The target is the bacterial large ribosomal subunit protein bL21: MLAVIATGGKQYLVKNGEVLKIEKLEVVAGDKVNFDKVLLMADDDGSNAKVGTPYLDGVKVEANVVRQGKNRTLRVEKFKRKVRYHKVHGQRQRFTEVKFA

The starting binder is an antibody Fv with a heavy and a light chain: VH: EVQLQESGPSLVKPSQTLSLTCSVTGDSITKRNWSWIRKFPGNKLEYMGYIDYKGNTFYHPSLKSRISITRDTSKNQYYLQLNSVTTEDTATYYCASNPLDVWGAGTTVTVSS VL: DIVLTQSPATLSVTPGDSVSLSCRASQSVGKIIHWYQQKSHESPRLLIKYSLFQNSGIPSRFSGSGSGTDFTLSINSVETEDFGMYFCQQAFGKLSTFGGGTKLEIK

This is the structural model for those sequences.
Amino acid sequence: MLAVIATGGKQYLVKNGEVLKIEKLEVVAGDKVNFDKVLLMADDDGSNAKVGTPYLDGVKVEANVVRQGKNRTLRVEKFKRKVRYHKVHGQRQRFTEVKFA
Amino acid sequence: EVQLQESGPSLVKPSQTLSLTCSVTGDSITKRNWSWIRKFPGNKLEYMGYIDYKGNTFYHPSLKSRISITRDTSKNQYYLQLNSVTTEDTATYYCASNPLDVWGAGTTVTVSS
Amino acid sequence: DIVLTQSPATLSVTPGDSVSLSCRASQSVGKIIHWYQQKSHESPRLLIKYSLFQNSGIPSRFSGSGSGTDFTLSINSVETEDFGMYFCQQAFGKLSTFGGGTKLEIK
Repeated sequence: MLAVIATGGKQYLVKNGEVLKIEKLEVVAGDKVNFDKVLLMADDDGSNAKVGTPYLDGVKVEANVVRQGKNRTLRVEKFKRKVRYHKVHGQRQRFTEVKFA
Repeated sequence: EVQLQESGPSLVKPSQTLSLTCSVTGDSITKRNWSWIRKFPGNKLEYMGYIDYKGNTFYHPSLKSRISITRDTSKNQYYLQLNSVTTEDTATYYCASNPLDVWGAGTTVTVSS
Repeated sequence: DIVLTQSPATLSVTPGDSVSLSCRASQSVGKIIHWYQQKSHESPRLLIKYSLFQNSGIPSRFSGSGSGTDFTLSINSVETEDFGMYFCQQAFGKLSTFGGGTKLEIK
């Protein structure tokens, strides 16, 4: 099964068994999560695609939470000049890693 | 079959407000998200923003201070307002469903004194 | 902003040739890429959605592939009606962006 989900202001095309980093959710490792904003559902080969307008009613995609984490951000050139990058908002992006059933 | 048609002026003077209407037929505007996109001379496309099925909006950050997208569900129309236009706003303006699978015919707007 | 770079800018071919058009993203967009055709004086026409899914009514000679940052639109055996502009669009986040386009023209 292939699906397009919307979560955290982003969209993801996912398949069964896939492990994917998504925008952070307030969950813990081992939790199950259901995504109810589903824009497309299709068979594994892409056939029989159903398209939401914008979301498919009554459709949910389940995943298991693998871990929480942070992405690495590198601004080495600007730091070497000893210039503070206050306008860059140097906070590392958090993510939730999930595995789709 | 969903159809979209833009309407509004073809010529707007600098510093004025550009106002466009998108008329939607074949479905209720409360059942989809709706976008405004423009194409500049030279074939550059810019996504201006959208209004979602609940009436919430998202705008391109470079336009946020002067853009407004609204809708009238009783007329099945949604609207673009772009304040304080300059010649750089000369473009063909399209309304489109979101995701982008139905586009209006487009309306060319020239900003010139 | 996620920048999409399309190449080549112009592709000159003879009808019957098979071609590939490239779209490269400045950061990963997963598979959230759409492909459009625009002929002169027409509005854009959606060809491929979500990198892989052919839109309704689109000829089977159009197909899409790619994930992450590198995406391809393939046209198997170009027909005379296929000449025009081709654009990719990412919709990964709320701010959607378009590539600069590839012009497909007759050689």

Residues are numbered sequentially along each chain, not by an antibody scheme. Binder residues are labelled heavy or light. The site combines target strand residues, including V4, K10 to L13 and L40, with loop residues such as G9 and T53 to Y55. The light chain covers the strands and nearby loops, while the heavy chain meets T53 to Y55.

All structures and effects described here come from computation, not from experiment. Each trial makes one mutation in the reference, the best design so far, and is compared with it.

The first trial, light Y50→R, is predicted to impair binding severely. In the reference, this CDR-L2 tyrosine rests against target V4 and L40, whereas the arginine variant cannot be placed reliably on the target. Valine and leucine offer only hydrocarbon side chains, so a flexible, charged residue is probably a poor substitute for the ring.

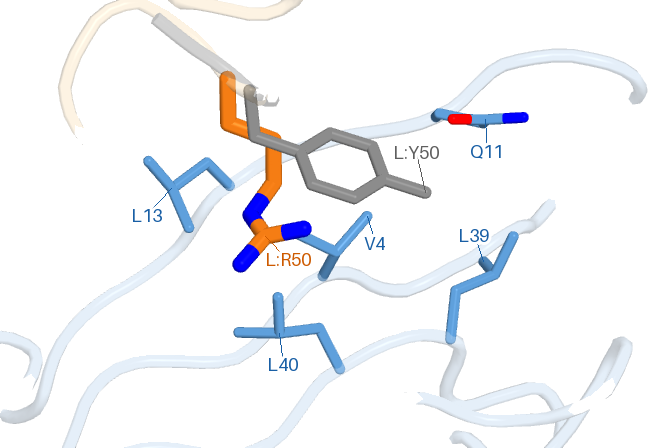
Light Y50→R laid onto the reference pose near target V4, L13 and L40, with the old side chain in gray, the new one in orange and target residues in blue. The close-ups each come from a single predicted structure, whose polar contacts are dashed; the text follows the consensus of the predictions, so the two can differ.

Light K94→R, in CDR-L3, ranks about the same as the reference. Both lysine and arginine lie against target G9 and form a backbone-to-backbone hydrogen bond with it. The swap keeps the positive charge and the main-chain atoms that make the bond, so little changes. The lysine stays.

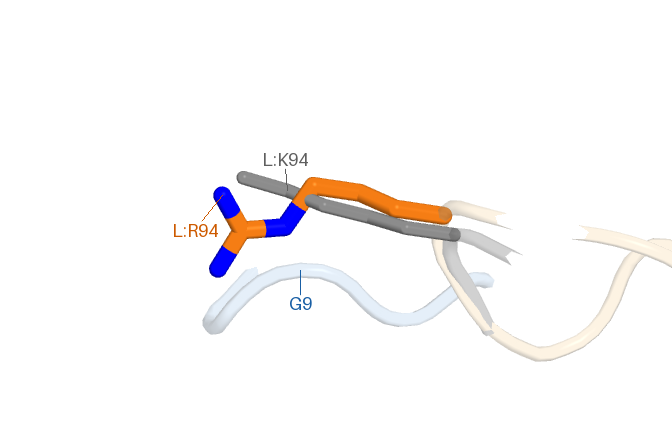
Light K94→R beside target G9.

At the same position, light K94→Y is predicted to be harmless, though no help. Tyrosine gives up the packing against target G9 but retains the backbone hydrogen bond. Since lysine, arginine and tyrosine fare alike, the side chain and its charge seem to matter little here. The reference is unchanged.

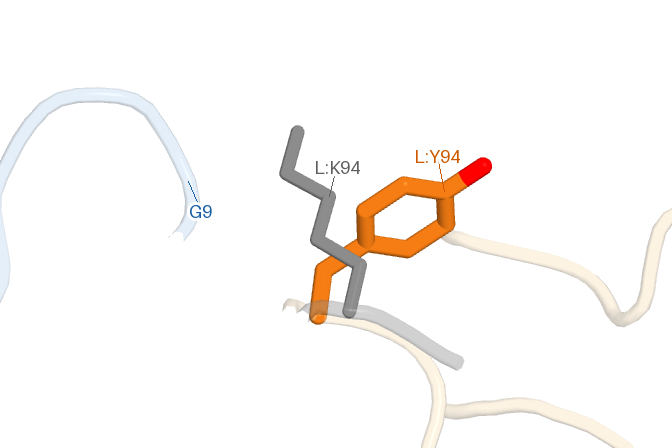
Light K94→Y next to target G9.

Heavy R32→H leaves predicted binding essentially unchanged. This CDR-H1 residue touches target T53 both before and after the mutation. The contact apparently needs neither the length of arginine nor its permanent charge, but histidine brings no gain and is not adopted.

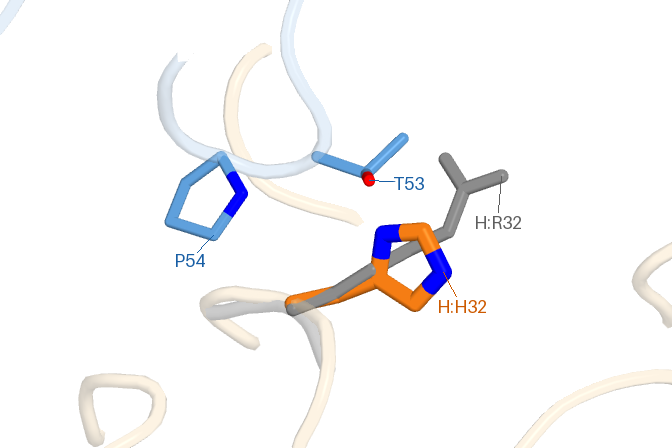
Heavy R32→H with target T53 and P54.

With heavy Y53→R, the design ranks much worse. The CDR-H2 tyrosine lies against target P54 and Y55, and its replacement leaves the arrangement of the complex uncertain. Aromatic rings stack well with proline and with each other, and arginine probably cannot supply the same broad, largely nonpolar face.

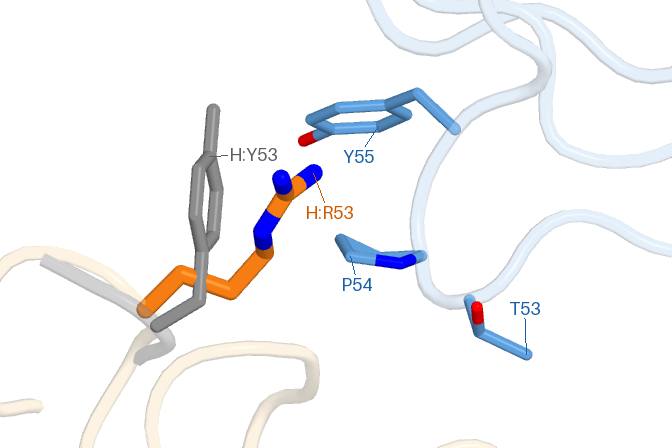
Heavy Y53→R laid onto the reference pose beside target T53, P54 and Y55.

Light F53→A is predicted to bind far more weakly. The phenylalanine in CDR-L2 reaches target L40, A42, G46 and A49, while the alanine variant yields no dependable model of the complex. A lone methyl group is probably too small to cover this nonpolar patch.

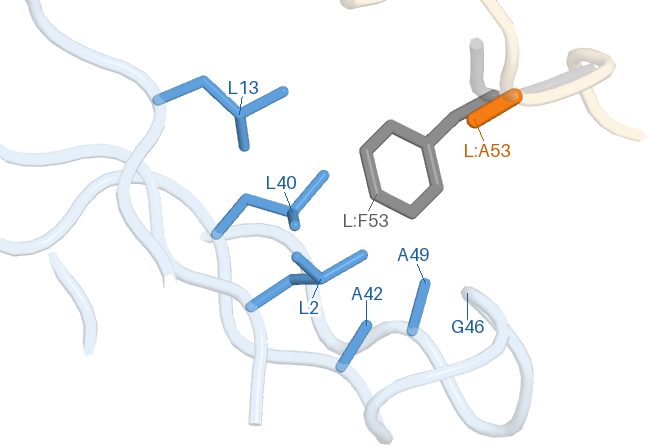
Light F53→A laid onto the reference pose near target L40, A42, G46 and A49.

In CDR-L3, light F92→D is predicted to be very harmful. The phenylalanine sits against target K10 and Y12, and its backbone hydrogen-bonds to that of Q11. With aspartate, no convincing binding mode emerges. An acid near a lysine may look attractive, but lysine also has a long hydrocarbon stem. The ring likely uses that stem and Y12 as a packing surface, which a short carboxylate cannot do.

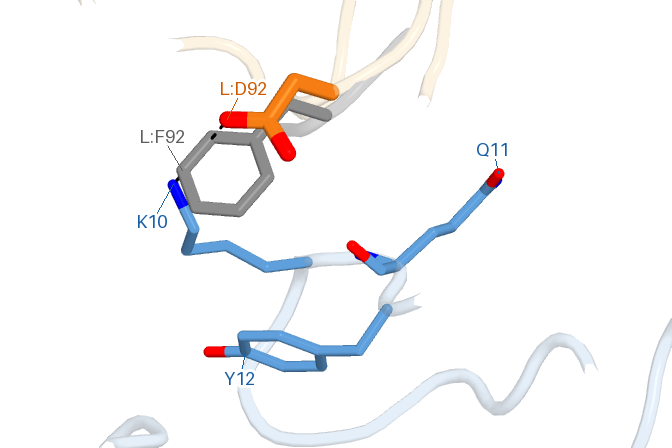
Light F92→D with target K10, Q11 and Y12.

Light Y50→V ranks far below the reference. The tyrosine's contacts with target V4 and L40 give way to a complex whose geometry is in doubt. Valine is hydrophobic like those partners, but it may be too short to fill the space the ring occupies.

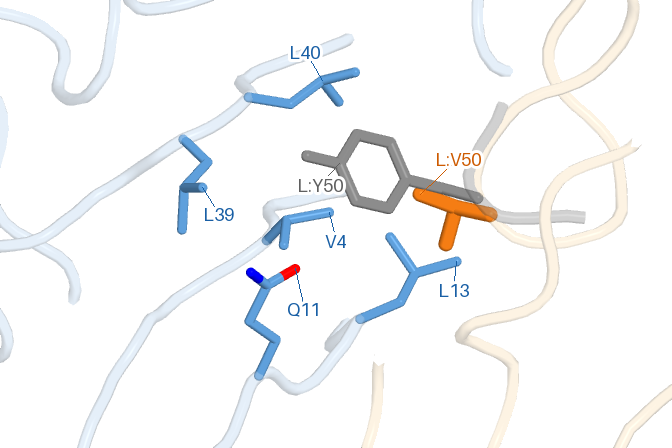
Light Y50→V laid onto the reference pose near target V4, L39 and L40.

For light I32→K, the prediction is much weaker binding. This CDR-L1 isoleucine nestles against target Q11 and Y12, and the lysine variant finds no well-defined position on the target. A plausible reason is that a compact nonpolar group is replaced by a charge that is costly to shield from water.

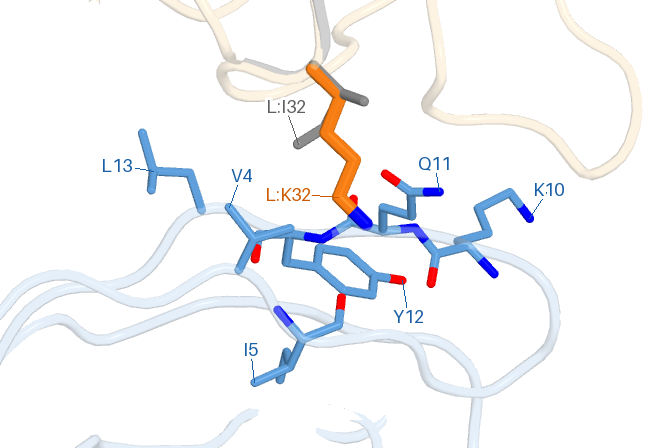
Light I32→K laid onto the reference pose beside target Q11, Y12 and L13.

Light F53→I is predicted to improve binding. Isoleucine keeps the contact with target L40 but loses those that phenylalanine makes with A42, G46 and A49, so the contacts alone do not explain the gain. Taken with the alanine result, this suggests that the position needs nonpolar bulk against L40, but not a ring. The variant becomes the new reference.

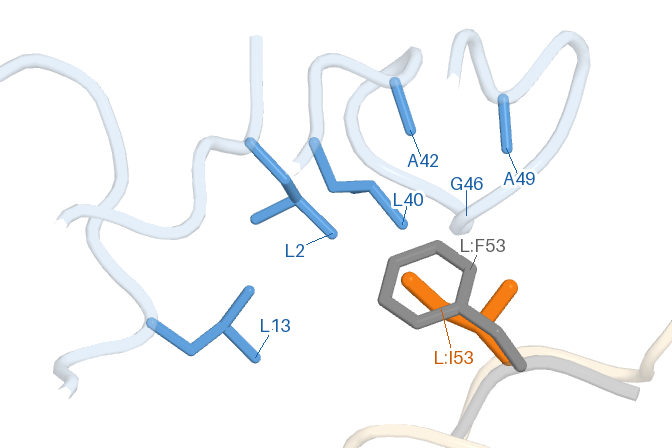
Light F53→I among target L40, A42, G46 and A49.

Tested on this new background, light Y50→M is predicted to impair binding greatly. Tyrosine still meets target V4 and L40 in the reference, but the methionine variant has no trustworthy bound structure. Methionine is longer than valine and also nonpolar, so reach and hydrophobicity seem insufficient. The flat, rigid shape of the ring may be what counts.

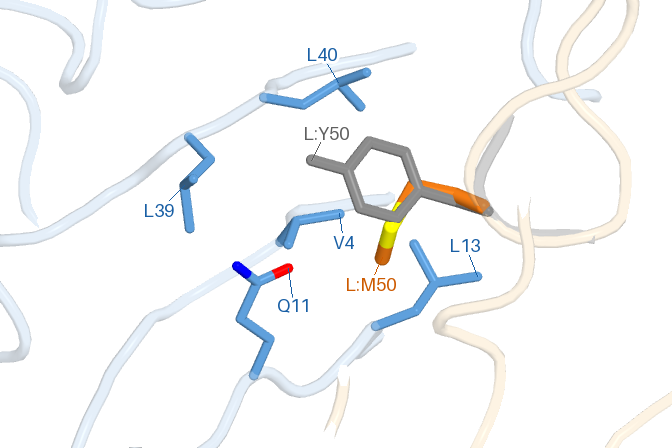
Light Y50→M laid onto the reference pose near target V4, L13 and L40.

Light A91→P ranks much worse. The CDR-L3 alanine only grazes target Q11, yet with proline the whole docking arrangement becomes unreliable. Proline restricts the backbone and removes an amide hydrogen, so it may distort the loop that presents neighboring light F92. A residue can matter for loop shape even when it makes little contact.

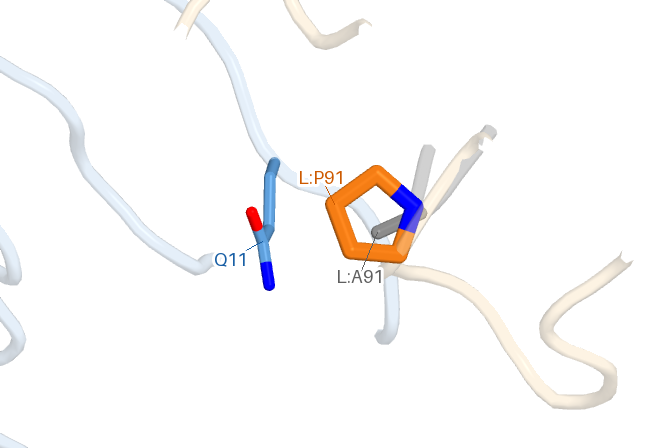
Light A91→P laid onto the reference pose beside target Q11.

Light Y50→F is predicted to bind more weakly, though the loss is smaller than with arginine, valine or methionine. Phenylalanine preserves the contacts with target V4 and L40, which supports the idea that a ring is needed. The hydroxyl also appears to contribute, but no hydrogen bond from it to the target is seen, and the contacts leave its role unexplained. Tyrosine is retained.

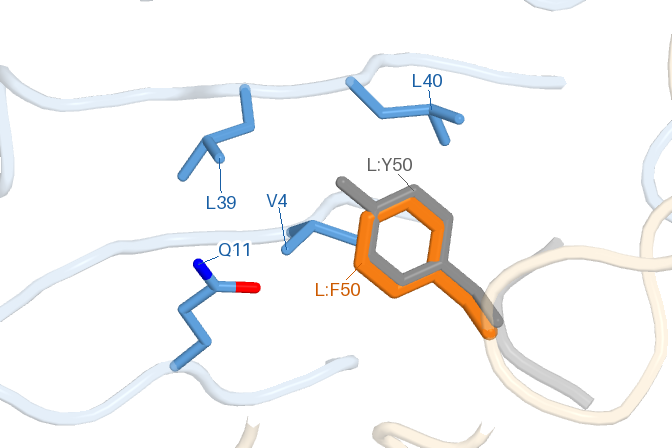
Light Y50→F with target V4, Q11 and L40.

Light G93→E, in CDR-L3, is predicted to be helpful. Glycine and glutamate both make only marginal contact with target G9 and K10, so no new contact accounts for the result. Glutamate might benefit from the nearby positive charge of K10, or make the loop less flexible, but no salt bridge is evident. The mutation joins light F53→I in the reference.

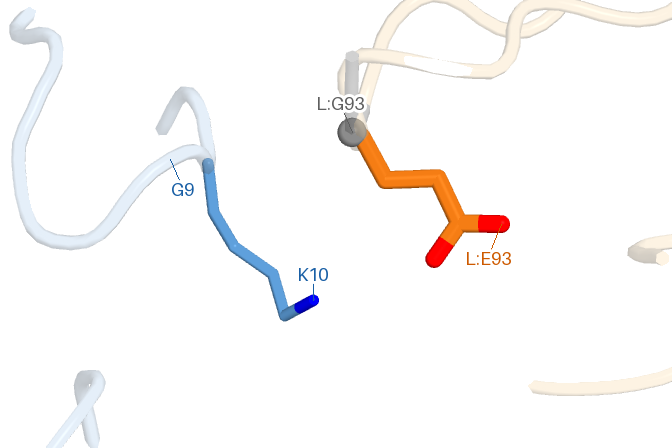
Light G93→E near target G9 and K10.

With light G30→N, the design is predicted to bind more tightly. The CDR-L1 glycine has no persistent contact with the target. Asparagine leans against target Y12 and forms a hydrogen bond to the backbone of L13. A small polar residue suits the edge of a strand, where backbone groups can be available for pairing, and these added interactions probably explain the gain. The mutation is kept.

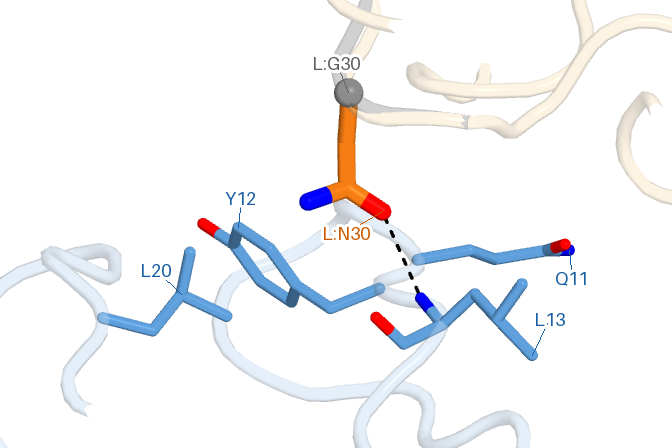
Light G30→N beside target Y12 and L13.

The best design overall carries light G30→N, F53→I and G93→E, with the heavy chain unchanged. It ranks far better than the start, and its interface is modelled with confidence: VH: EVQLQESGPSLVKPSQTLSLTCSVTGDSITKRNWSWIRKFPGNKLEYMGYIDYKGNTFYHPSLKSRISITRDTSKNQYYLQLNSVTTEDTATYYCASNPLDVWGAGTTVTVSS VL: DIVLTQSPATLSVTPGDSVSLSCRASQSVNKIIHWYQQKSHESPRLLIKYSLIQNSGIPSRFSGSGSGTDFTLSINSVETEDFGMYFCQQAFEKLSTFGGGTKLEIK

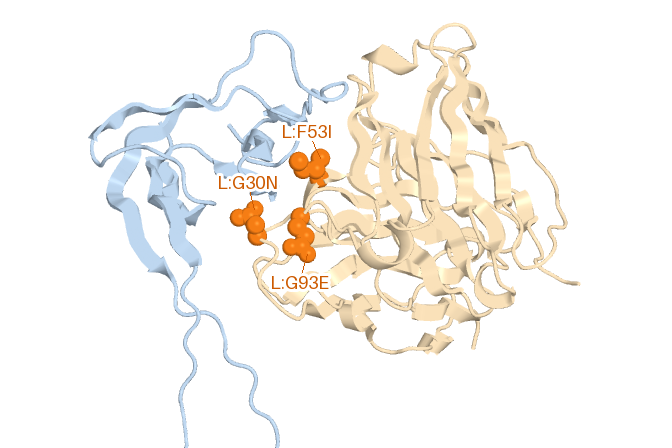
The whole final complex, with the target in pale blue, the binder in pale orange and the side chains that differ from the start as orange spheres.

For this target, the predictions favor nonpolar coverage of the strands, supported by hydrogen bonds to their backbone. Target V4 and L40 are best served by tyrosine at light 50, with a bulky hydrophobe at light 53, preferably isoleucine, also meeting L40. Along target K10 to L13, the favored residues are light F92, with its ring and its backbone bond to Q11, the compact light I32, and light N30, which bonds to the L13 backbone. Light K31 and L52 also touch L13 in the final model. At target P54 and Y55, the predictions favor keeping the aromatic heavy Y53.

The periphery appears more forgiving. Glutamate is preferred to glycine at light 93, while heavy 32 and light 94 tolerate the substitutions tried. The changes to avoid, as modelled, are charged replacements for light I32, Y50 and F92 or heavy Y53, loss of the ring or hydroxyl at light 50, alanine at light 53, and proline at light 91.